Q: What is the target?

A: It is a helix-turn-helix protein from Bacillota, or possibly one domain of it.

Q: Here is its sequence: MVLFAQRLKEIRVSQKITQKAVAEFLNIKETSYQHYEYGKREPNYETLFKLCHYFNVSADYLLGLSDDPIIHRKEDTHEQ

The starting antibody Fv is: VH: EVQLVQSGAEVKKPGASVKVSCKASGFSLTTFGVHWVRQRPGQGLEWIGWIAQHRGRLMFDPKFQGKARITVDASISTAYLELSRLRSDDTAVYYCSRLLLKYWGQGTLVTVSS VL: AVVMTQTPLSLPVTLGQPASISCKSSQSLESKDGDTLLNWFQQRPGQSPKRLIYLASNRDSGVPDRFSGSGSGTDFTLKISRVEAEDLGVYYCWQDSFDTSTFGQGTKLEIK

In silico complex, binder last:
């Protein structure tokens, strides 16, 4: 089951971030972002990529393929 | 699947300090904030504080301000709660929790007695 | 500070009958984004708390559908449509709509 809208809302709220802040990061209108959380809009590849980095969560978690939010990439590559 | 594993039980004397650890098995602590909650014998849940290192946030319930410290060592996926100047009424089970309290550690009993 | 008041503090029930637990906050939990950060938890004896309901009305995966959450603003309710023996324990509401969060006092669900 695809859980993108549900998980997006839960993680944004858990990090205490406003919808406006995420919309500004994505450089879209706040109403356009709200449609992601309402399940009325699906992200393209670029948007999903940005959300994973912004929230520091895996695409598998956001899509509902895994309950593991960790981005599985090479460790110790986070410079700066 | 997701596990939060806490350090073992502690017995302390009044006036001492204790440091409880909470290791996140299988995921990074930088993704979600870590909450600390205590439960004194026969009593309800008390929220202590919360840290979200990813967002630079650290907050405490006023009654724990200056008593509790919360830190994260992201390199080993471990959060810590340190309590100072322990009193007998600090005897409690201490829990760590994440993601709007969806995931809970097993609890760490801290006993403060002379 | 936001005060969370649960009623009743003790709720004796007959198996198979409905149960209802109230949680009232001293301030509205509604955000301007439409988020209501009110969660419900179950704690069975000797166990860590288990989240049942998040964001006022969303049931967690694996939680039986006899559990439901409702309410907005300052008034919230957890309902169990048919109490089963496994439902015994203490139930807590929790708010996280502000910089600090708060638990209710707990409601002990016990069999008559």
């Amino acid at each position: 089951m695809v859980l993108f809208a549900q998980r997006l809302k839960e993680i944004r709220v858990s990090q205490k971030i406003t919808q406006k802040a995420v919309a500004e990061f994505l450089n879209i209108k706040e109403t356009s972002y709200q449609h992601y959380e309402y399940g009325k809009r699906e992200p393209n590849y670029e948007t999903l990529f940005k959300l994973c980095h912004y929230f520091n969560v895996s695409a598998d978690y956001l899509l509902g393929l895994s309950d593991d939010p960790i981005i599985h990439r090479k460790e110790d590559t986070h410079e700066q | 699947e997701v596990q939060l594993v806490q350090s073992g039980a502690e017995v302390k004397k009044p006036g001492a300090s204790v440091k409880v650890s909470c290791k996140a098995s299988g995921f990074s602590l930088t993704t979600f904030g870590v909450h600390w909650v205590r439960q004194r014998p026969g009593q309800g849940l008390e929220w202590i504080g919360w840290i979200a290192q990813h967002r630079g946030r650290l907050m405490f319930d006023p009654k724990f301000q200056g008593k509790a410290r919360i830190t994260v060592d992201a390199s080993i996926s471990t959060a810590y709660l340190e309590l100072s100047r322990l009193r007998s009424d600090d005897t409690a089970v201490y829990y760590c929790s994440r993601l709007l309290l969806k995931y809970w550690g097993q609890g760490t009993l801290v006993t403060v007695s002379s | 500070a936001v005060v969370m008041t649960q009623t009743p503090l003790s709720l004796p029930v007959t198996l198979g009958q409905p149960a209802s637990i109230s949680c009232k906050s001293s301030q509205s939990l509604e955000s301007k984004d439409g988020d209501t950060l009110l969660n419900w938890f179950q704690q069975r004896p000797g166990q860590s708390p288990k989240r049942l309901i998040y964001l006022a009305s969303n049931r967690d995966s694996g939680v039986p559908d006899r559990f439901s959450g409702s309410g907005s603003g300052t008034d919230f309710t957890l309902k169990i449509s048919r109490v089963e023996a496994e439902d015994l324990g203490v139930y807590y509401c929790w708010q996280d709509s502000f910089d600090t969060s708060t638990f209710g006092q707990g409601t002990k669900l016990e069999i008559k």

Where is the site?

A: It centres on the target's helix from Gln6 to Gln15 and the following loop at Lys16, with a neighbouring patch from Tyr54 to Tyr61. All structures and outcomes here are computed predictions, not measurements. Numbering is sequential along each chain; binder residues are marked VH or VL, and unmarked numbered residues are the target's.

Q: Should I expect VH Thr31→Gly with VH Phe32→Leu to boost binding?

A: Yes, a boost is predicted. In CDR-H1, glycine keeps the backbone hydrogen bond to Gln15 but sheds threonine's side-chain contacts with Asn56 and Val57. Phenylalanine lies against Ile11, Val57 and Pro69, whereas leucine only grazes Ile11. Less bulk may let the loop settle better, though neither swap can be credited alone. This mutant becomes the parent, the design that the next swaps build on.

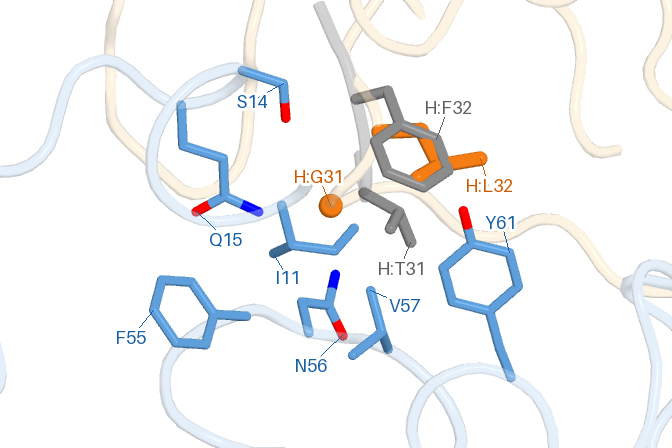
VH Thr31→Gly and VH Phe32→Leu near Ile11, Gln15 and Asn56, with old side chains gray, new ones orange and target residues blue. Here and below, any dashes link polar atoms that lie close in one sampled model; the discussion ignores those that don't recur across predictions.

Q: Estimate whether VH Arg55→Pro improves, impairs, or maintains binding.

A: It likely impairs it. This CDR-H2 arginine hydrogen-bonds to Gln15 and the backbone of target Tyr54, and rests against that tyrosine and Ile17. Proline merely brushes Gln15, and its rigid ring may also distort the loop.

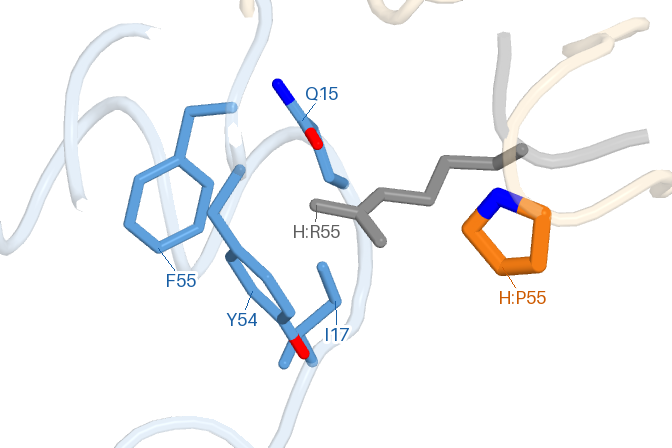
VH Arg55→Pro beside target Gln15, Ile17 and Tyr54.

Q: What happens to binding if we go with VL Tyr54→Thr?

A: Predicted binding gets weaker. This framework tyrosine lies against Glu10, while threonine makes no lasting contact, probably because it is too short to reach the helix.

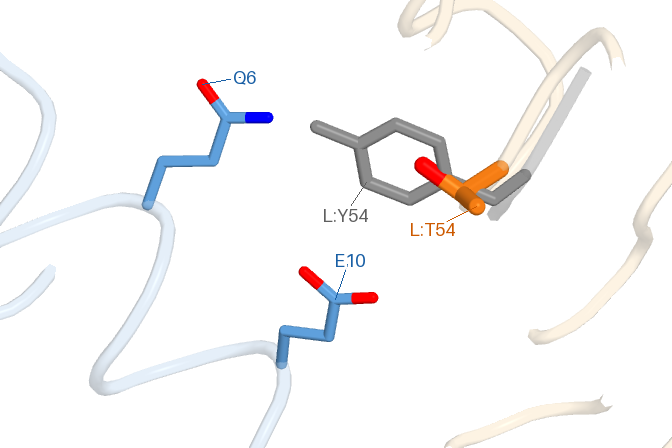
VL Tyr54→Thr with target Gln6 and Glu10.

Q: Would the VH Ala52→Leu mutant bind less well than the parent?

A: No, it is predicted to bind better. Alanine in CDR-H2 makes no stable contact, but leucine reaches Gln15, plausibly filling a gap. Hydrogen bonds also appear from VH Thr30 to the Asn56 backbone and from VH Tyr103 to Asp67. This is the new parent.

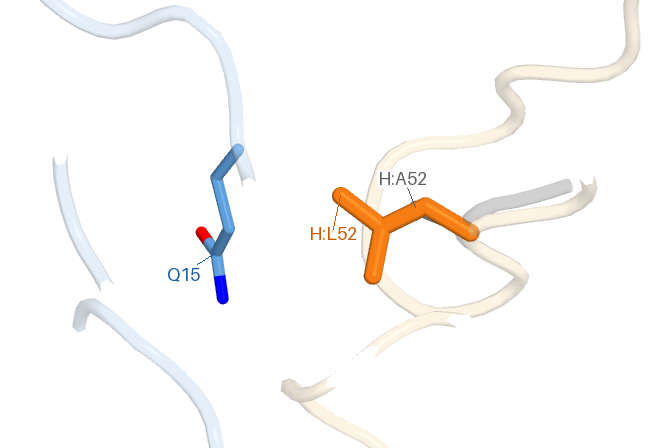
VH Ala52→Leu beside target Gln15.

Q: Should I expect VH Gly31→Tyr to boost binding?

A: No, expect a large decline. Tyrosine touches Asn56 and hydrogen-bonds to Asp76, but glycine's backbone bond to Asn56 disappears, as do the bonds from VH Thr30 to that residue. The ring seems to crowd a closely fitting loop.

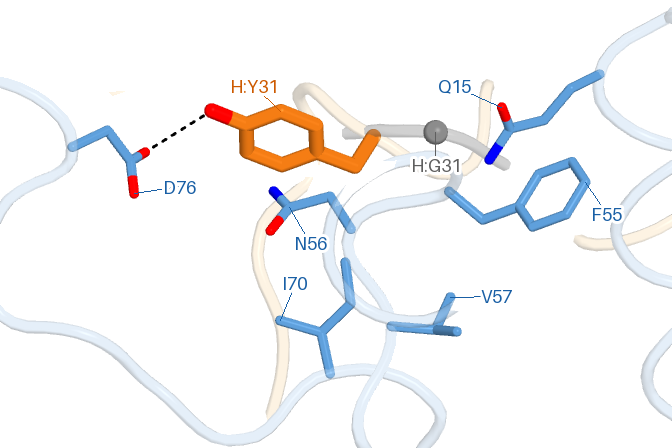
VH Gly31→Tyr among target Gln15, Asn56 and Asp76.

Q: Estimate whether VH Trp50→Lys improves, impairs, or maintains binding.

A: It likely impairs it severely. The CDR-H2 tryptophan offers Lys16 a broad aromatic surface. Lysine replaces that with a positive charge next to another, which probably repels, and the binder shifts on the target.

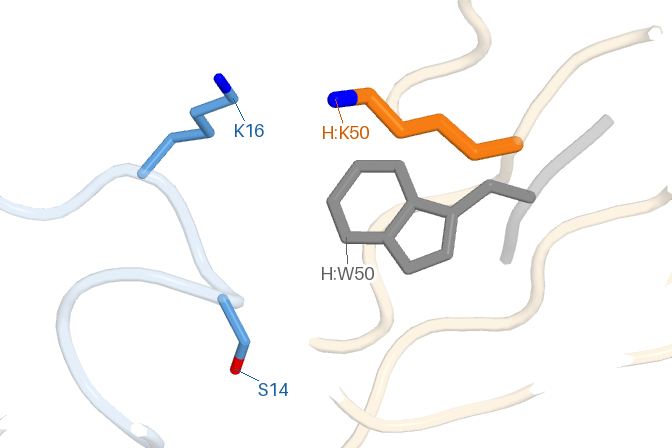
VH Trp50→Lys near target Ser14 and Lys16.

Q: What happens if we go with VH Leu99→Ile?

A: Modelled binding gets weaker. Leucine in CDR-H3 sits against Glu10 and Ile11, while isoleucine touches Tyr61 instead. The two are equal in size, so branching nearer the backbone presumably fits the helix less well.

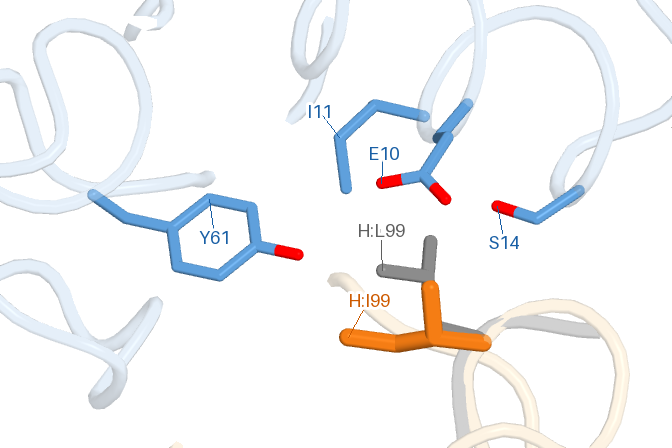
VH Leu99→Ile with target Glu10, Ile11 and Tyr61.

Q: Would VH Arg55→Leu bind less well than the parent?

A: No, it is predicted to bind about as well, and the parent stays. Leucine loses arginine's hydrogen bonds but still meets Ile17. Set beside the proline result, this suggests that nonpolar contact or a normal backbone matters more here than those bonds.

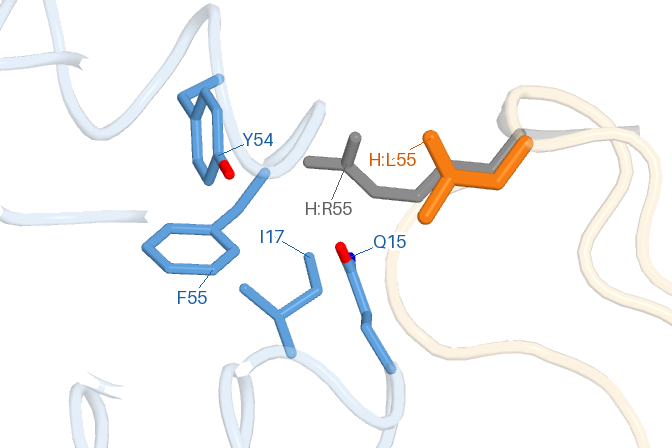
VH Arg55→Leu beside target Gln15, Ile17 and Tyr54.

Q: Should I expect VH Leu52→Ser with VL Ser97→Thr to boost binding?

A: No, expect a steep decline. The VH serine hardly reaches Gln15, and CDR-H1 loses hydrogen bonds to the Asn56 backbone. VL position 97, in CDR-L3, has no stable contact before or after. Losing leucine is the more visible explanation, but the swaps are not tested separately.

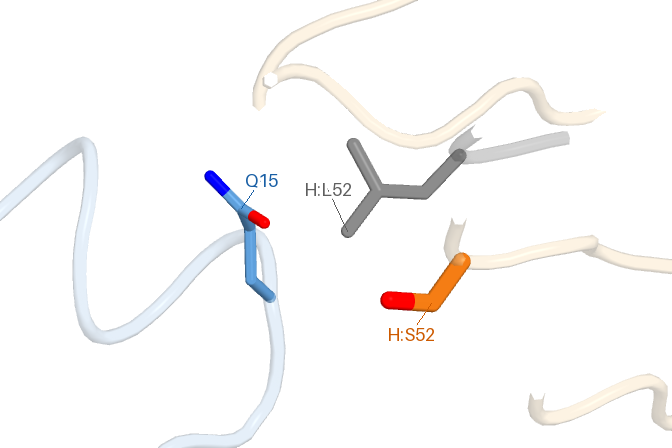
VH Leu52→Ser beside target Gln15.

Q: Estimate whether VL Thr100→Ser improves, impairs, or maintains binding.

A: It likely improves it, and this mutant becomes the parent. Neither residue at this CDR-L3 position holds a contact with the target. Elsewhere, VH Trp50 gains contact with Gln15 and VH Met59 with Lys16, while VH Leu32 leaves Ile11 and VL Leu37 leaves Val13. These mixed changes do not clearly explain the gain.

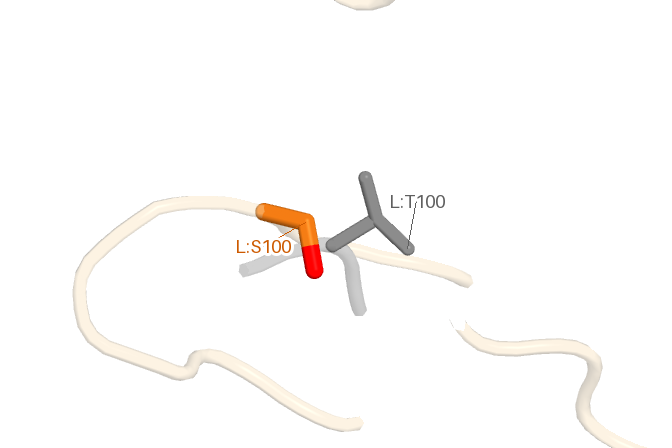
VL Thr100→Ser, with no target residue close enough to draw.

Q: What happens if we go with VL Phe98→Trp?

A: Predicted binding is roughly unchanged, so phenylalanine stays. Both rings in CDR-L3 lie against Lys16. Tryptophan also reaches Ile17 and Thr18, but the added surface brings no evident benefit.

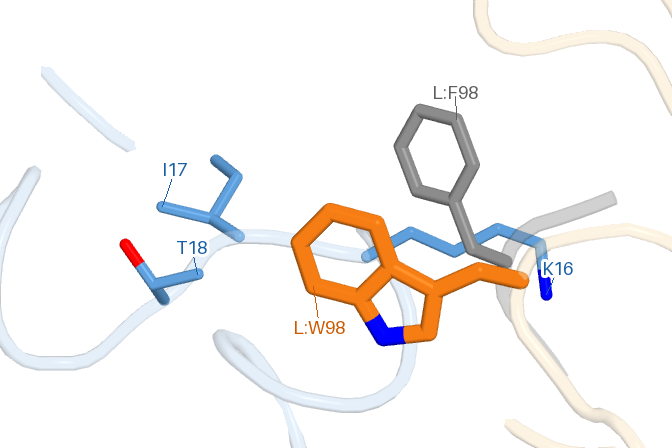
VL Phe98→Trp with target Lys16, Ile17 and Thr18.

Q: Would VH Gly31→Gln bind less well than the parent?

A: Yes, less well, by prediction. Glutamine keeps the backbone bond to Gln15 and leans on Asn56, but VH Thr30 loses its bond to Asn56 and VH His54 leaves Phe55. A side chain here seems to displace its neighbours.

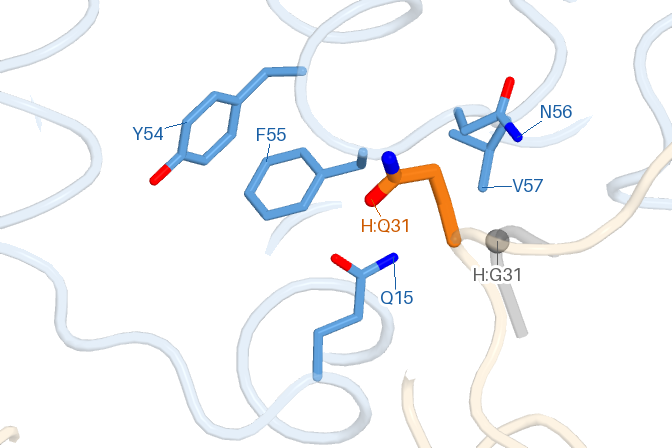
VH Gly31→Gln near target Gln15, Phe55 and Asn56.

Q: Should I expect VH Gly31→Thr with VH Leu99→Thr to boost binding?

A: No, expect a large decline. The restored CDR-H1 threonine touches Asn56, while VH Thr30 loses its bond there. In CDR-H3, the smaller, polar threonine gives up leucine's contacts with Glu10, Ile11 and Tyr61. Both swaps may contribute.

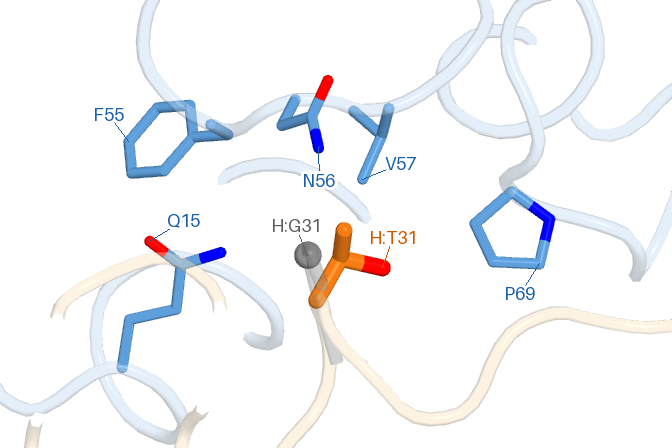
VH Gly31→Thr near target Gln15, Asn56 and Val57.

Q: Estimate whether VH Gly31→Asn improves, impairs, or maintains binding.

A: It likely impairs it. Asparagine touches Asn56 and hydrogen-bonds to its backbone, but the bond to Gln15 is lost. Every replacement tried for this glycine fares worse, suggesting that the loop needs its small size or flexibility.

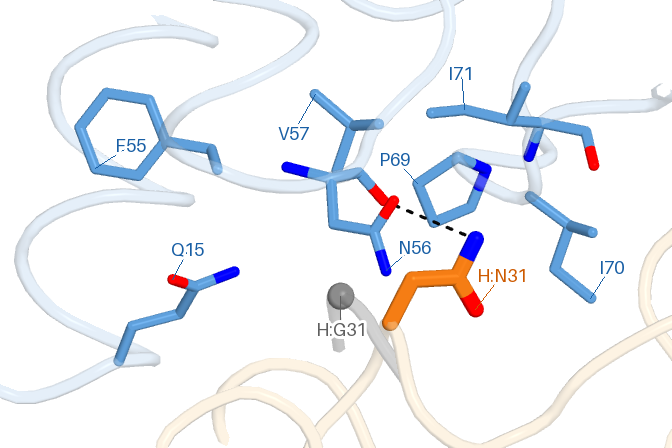
VH Gly31→Asn near target Gln15, Phe55 and Asn56.

Q: What happens if we go with VL Asp33→Leu?

A: Binding is expected to weaken. This CDR-L1 aspartate forms a salt bridge with Arg12 and a hydrogen bond to the Gln19 backbone. Leucine retains only the contact with Thr18. Those losses apparently outweigh any relief from removing a negative charge near Glu30.

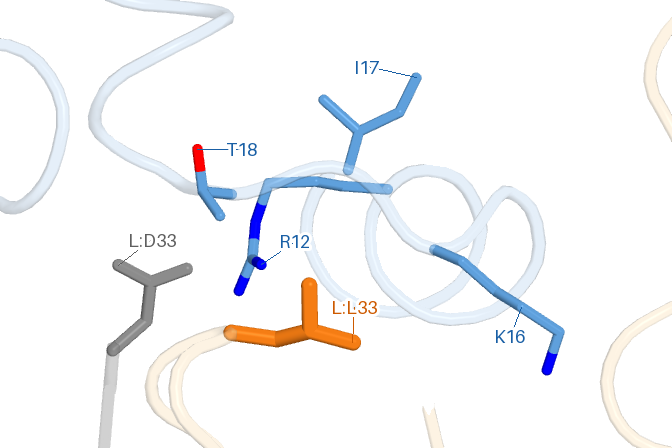
VL Asp33→Leu near target Arg12 and Thr18, with the old binder laid onto the new pose.

Q: Would VL Asp35→Arg bind less well than the parent?

A: Yes, far less well, according to the prediction. Also in CDR-L1, this aspartate pairs with Lys9 and Arg12. Arginine still touches Val13, but forfeits the salt bridges and brings positive charge up against Lys16, a likely mismatch with this basic patch.

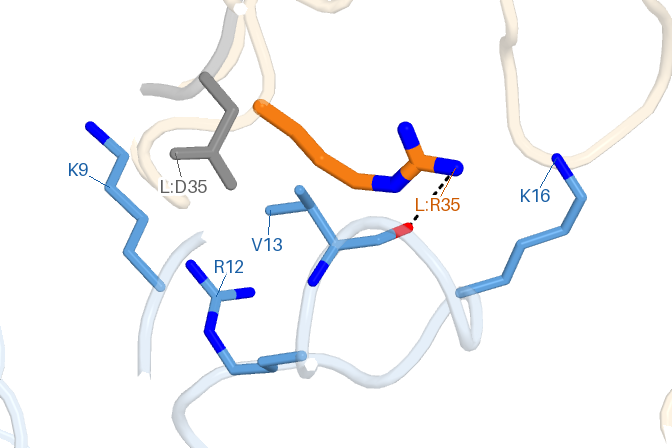
VL Asp35→Arg among target Lys9, Arg12, Val13 and Lys16.

Q: Should I expect VH Leu99→Ala to boost binding?

A: No, expect a decline. Leucine spans Glu10, Ile11 and Tyr61, whereas alanine only skims Glu10, probably leaving a hollow.

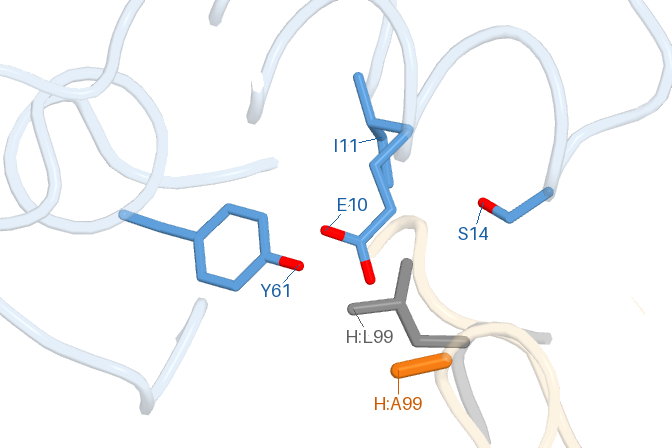
VH Leu99→Ala with target Glu10, Ile11 and Tyr61.

Q: Estimate whether VH Phe27→Ser with VL Asp33→Tyr improves, impairs, or maintains binding.

A: The pair likely impairs it. Serine in CDR-H1 drops phenylalanine's faint contact with Ile71, and VH Thr30 loses its bond to Asn56. Tyrosine touches Thr18 but lacks aspartate's links to Arg12 and Gln19. That echoes leucine at the same position, though either swap could be responsible.

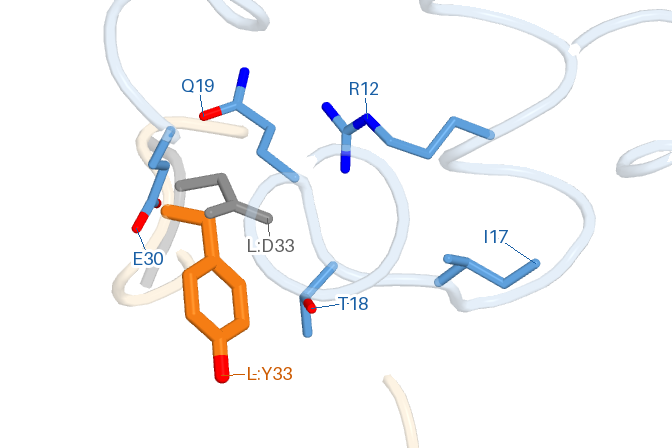
VL Asp33→Tyr near target Arg12, Thr18 and Gln19.

Q: Which design is best overall?

A: It is the parent carrying VH Thr31→Gly, VH Phe32→Leu, VH Ala52→Leu and VL Thr100→Ser. It is predicted to bind far better than the start, with a confidently modelled interface.

Its sequence is: VH: EVQLVQSGAEVKKPGASVKVSCKASGFSLTGLGVHWVRQRPGQGLEWIGWILQHRGRLMFDPKFQGKARITVDASISTAYLELSRLRSDDTAVYYCSRLLLKYWGQGTLVTVSS VL: AVVMTQTPLSLPVTLGQPASISCKSSQSLESKDGDTLLNWFQQRPGQSPKRLIYLASNRDSGVPDRFSGSGSGTDFTLKISRVEAEDLGVYYCWQDSFDSSTFGQGTKLEIK

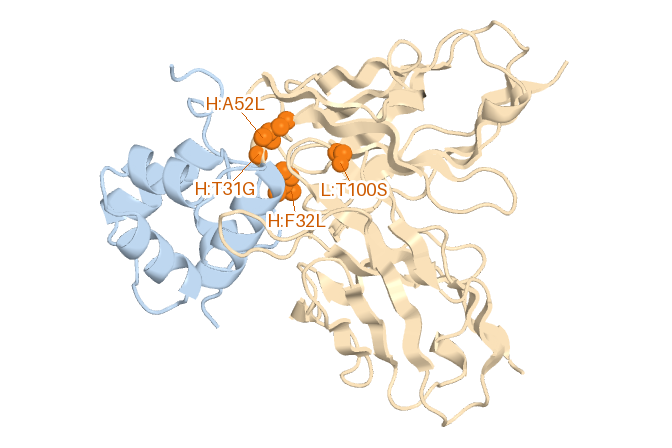
The whole final complex, with the target pale blue, the binder pale orange and side chains that differ from the start as orange spheres.

Q: So what does this target want from a binder?

A: The predictions favor acidic side chains at VL 33 and 35, facing Arg12 and Lys9, and an aromatic setting for Lys16, from VH Trp50 and either phenylalanine or tryptophan at VL 98. Along the helix, they favor VL Tyr54 against Glu10, VH Leu99 among Glu10, Ile11 and Tyr61, and VH Leu52 against Gln15. Glycine is preferred at VH 31 and serine at VL 100, while VH 55 accepts arginine or leucine beside Ile17.

They argue against new positive charge near Lys16, added bulk at VH 31, proline at VH 55, and shorter or differently branched side chains at VH 99.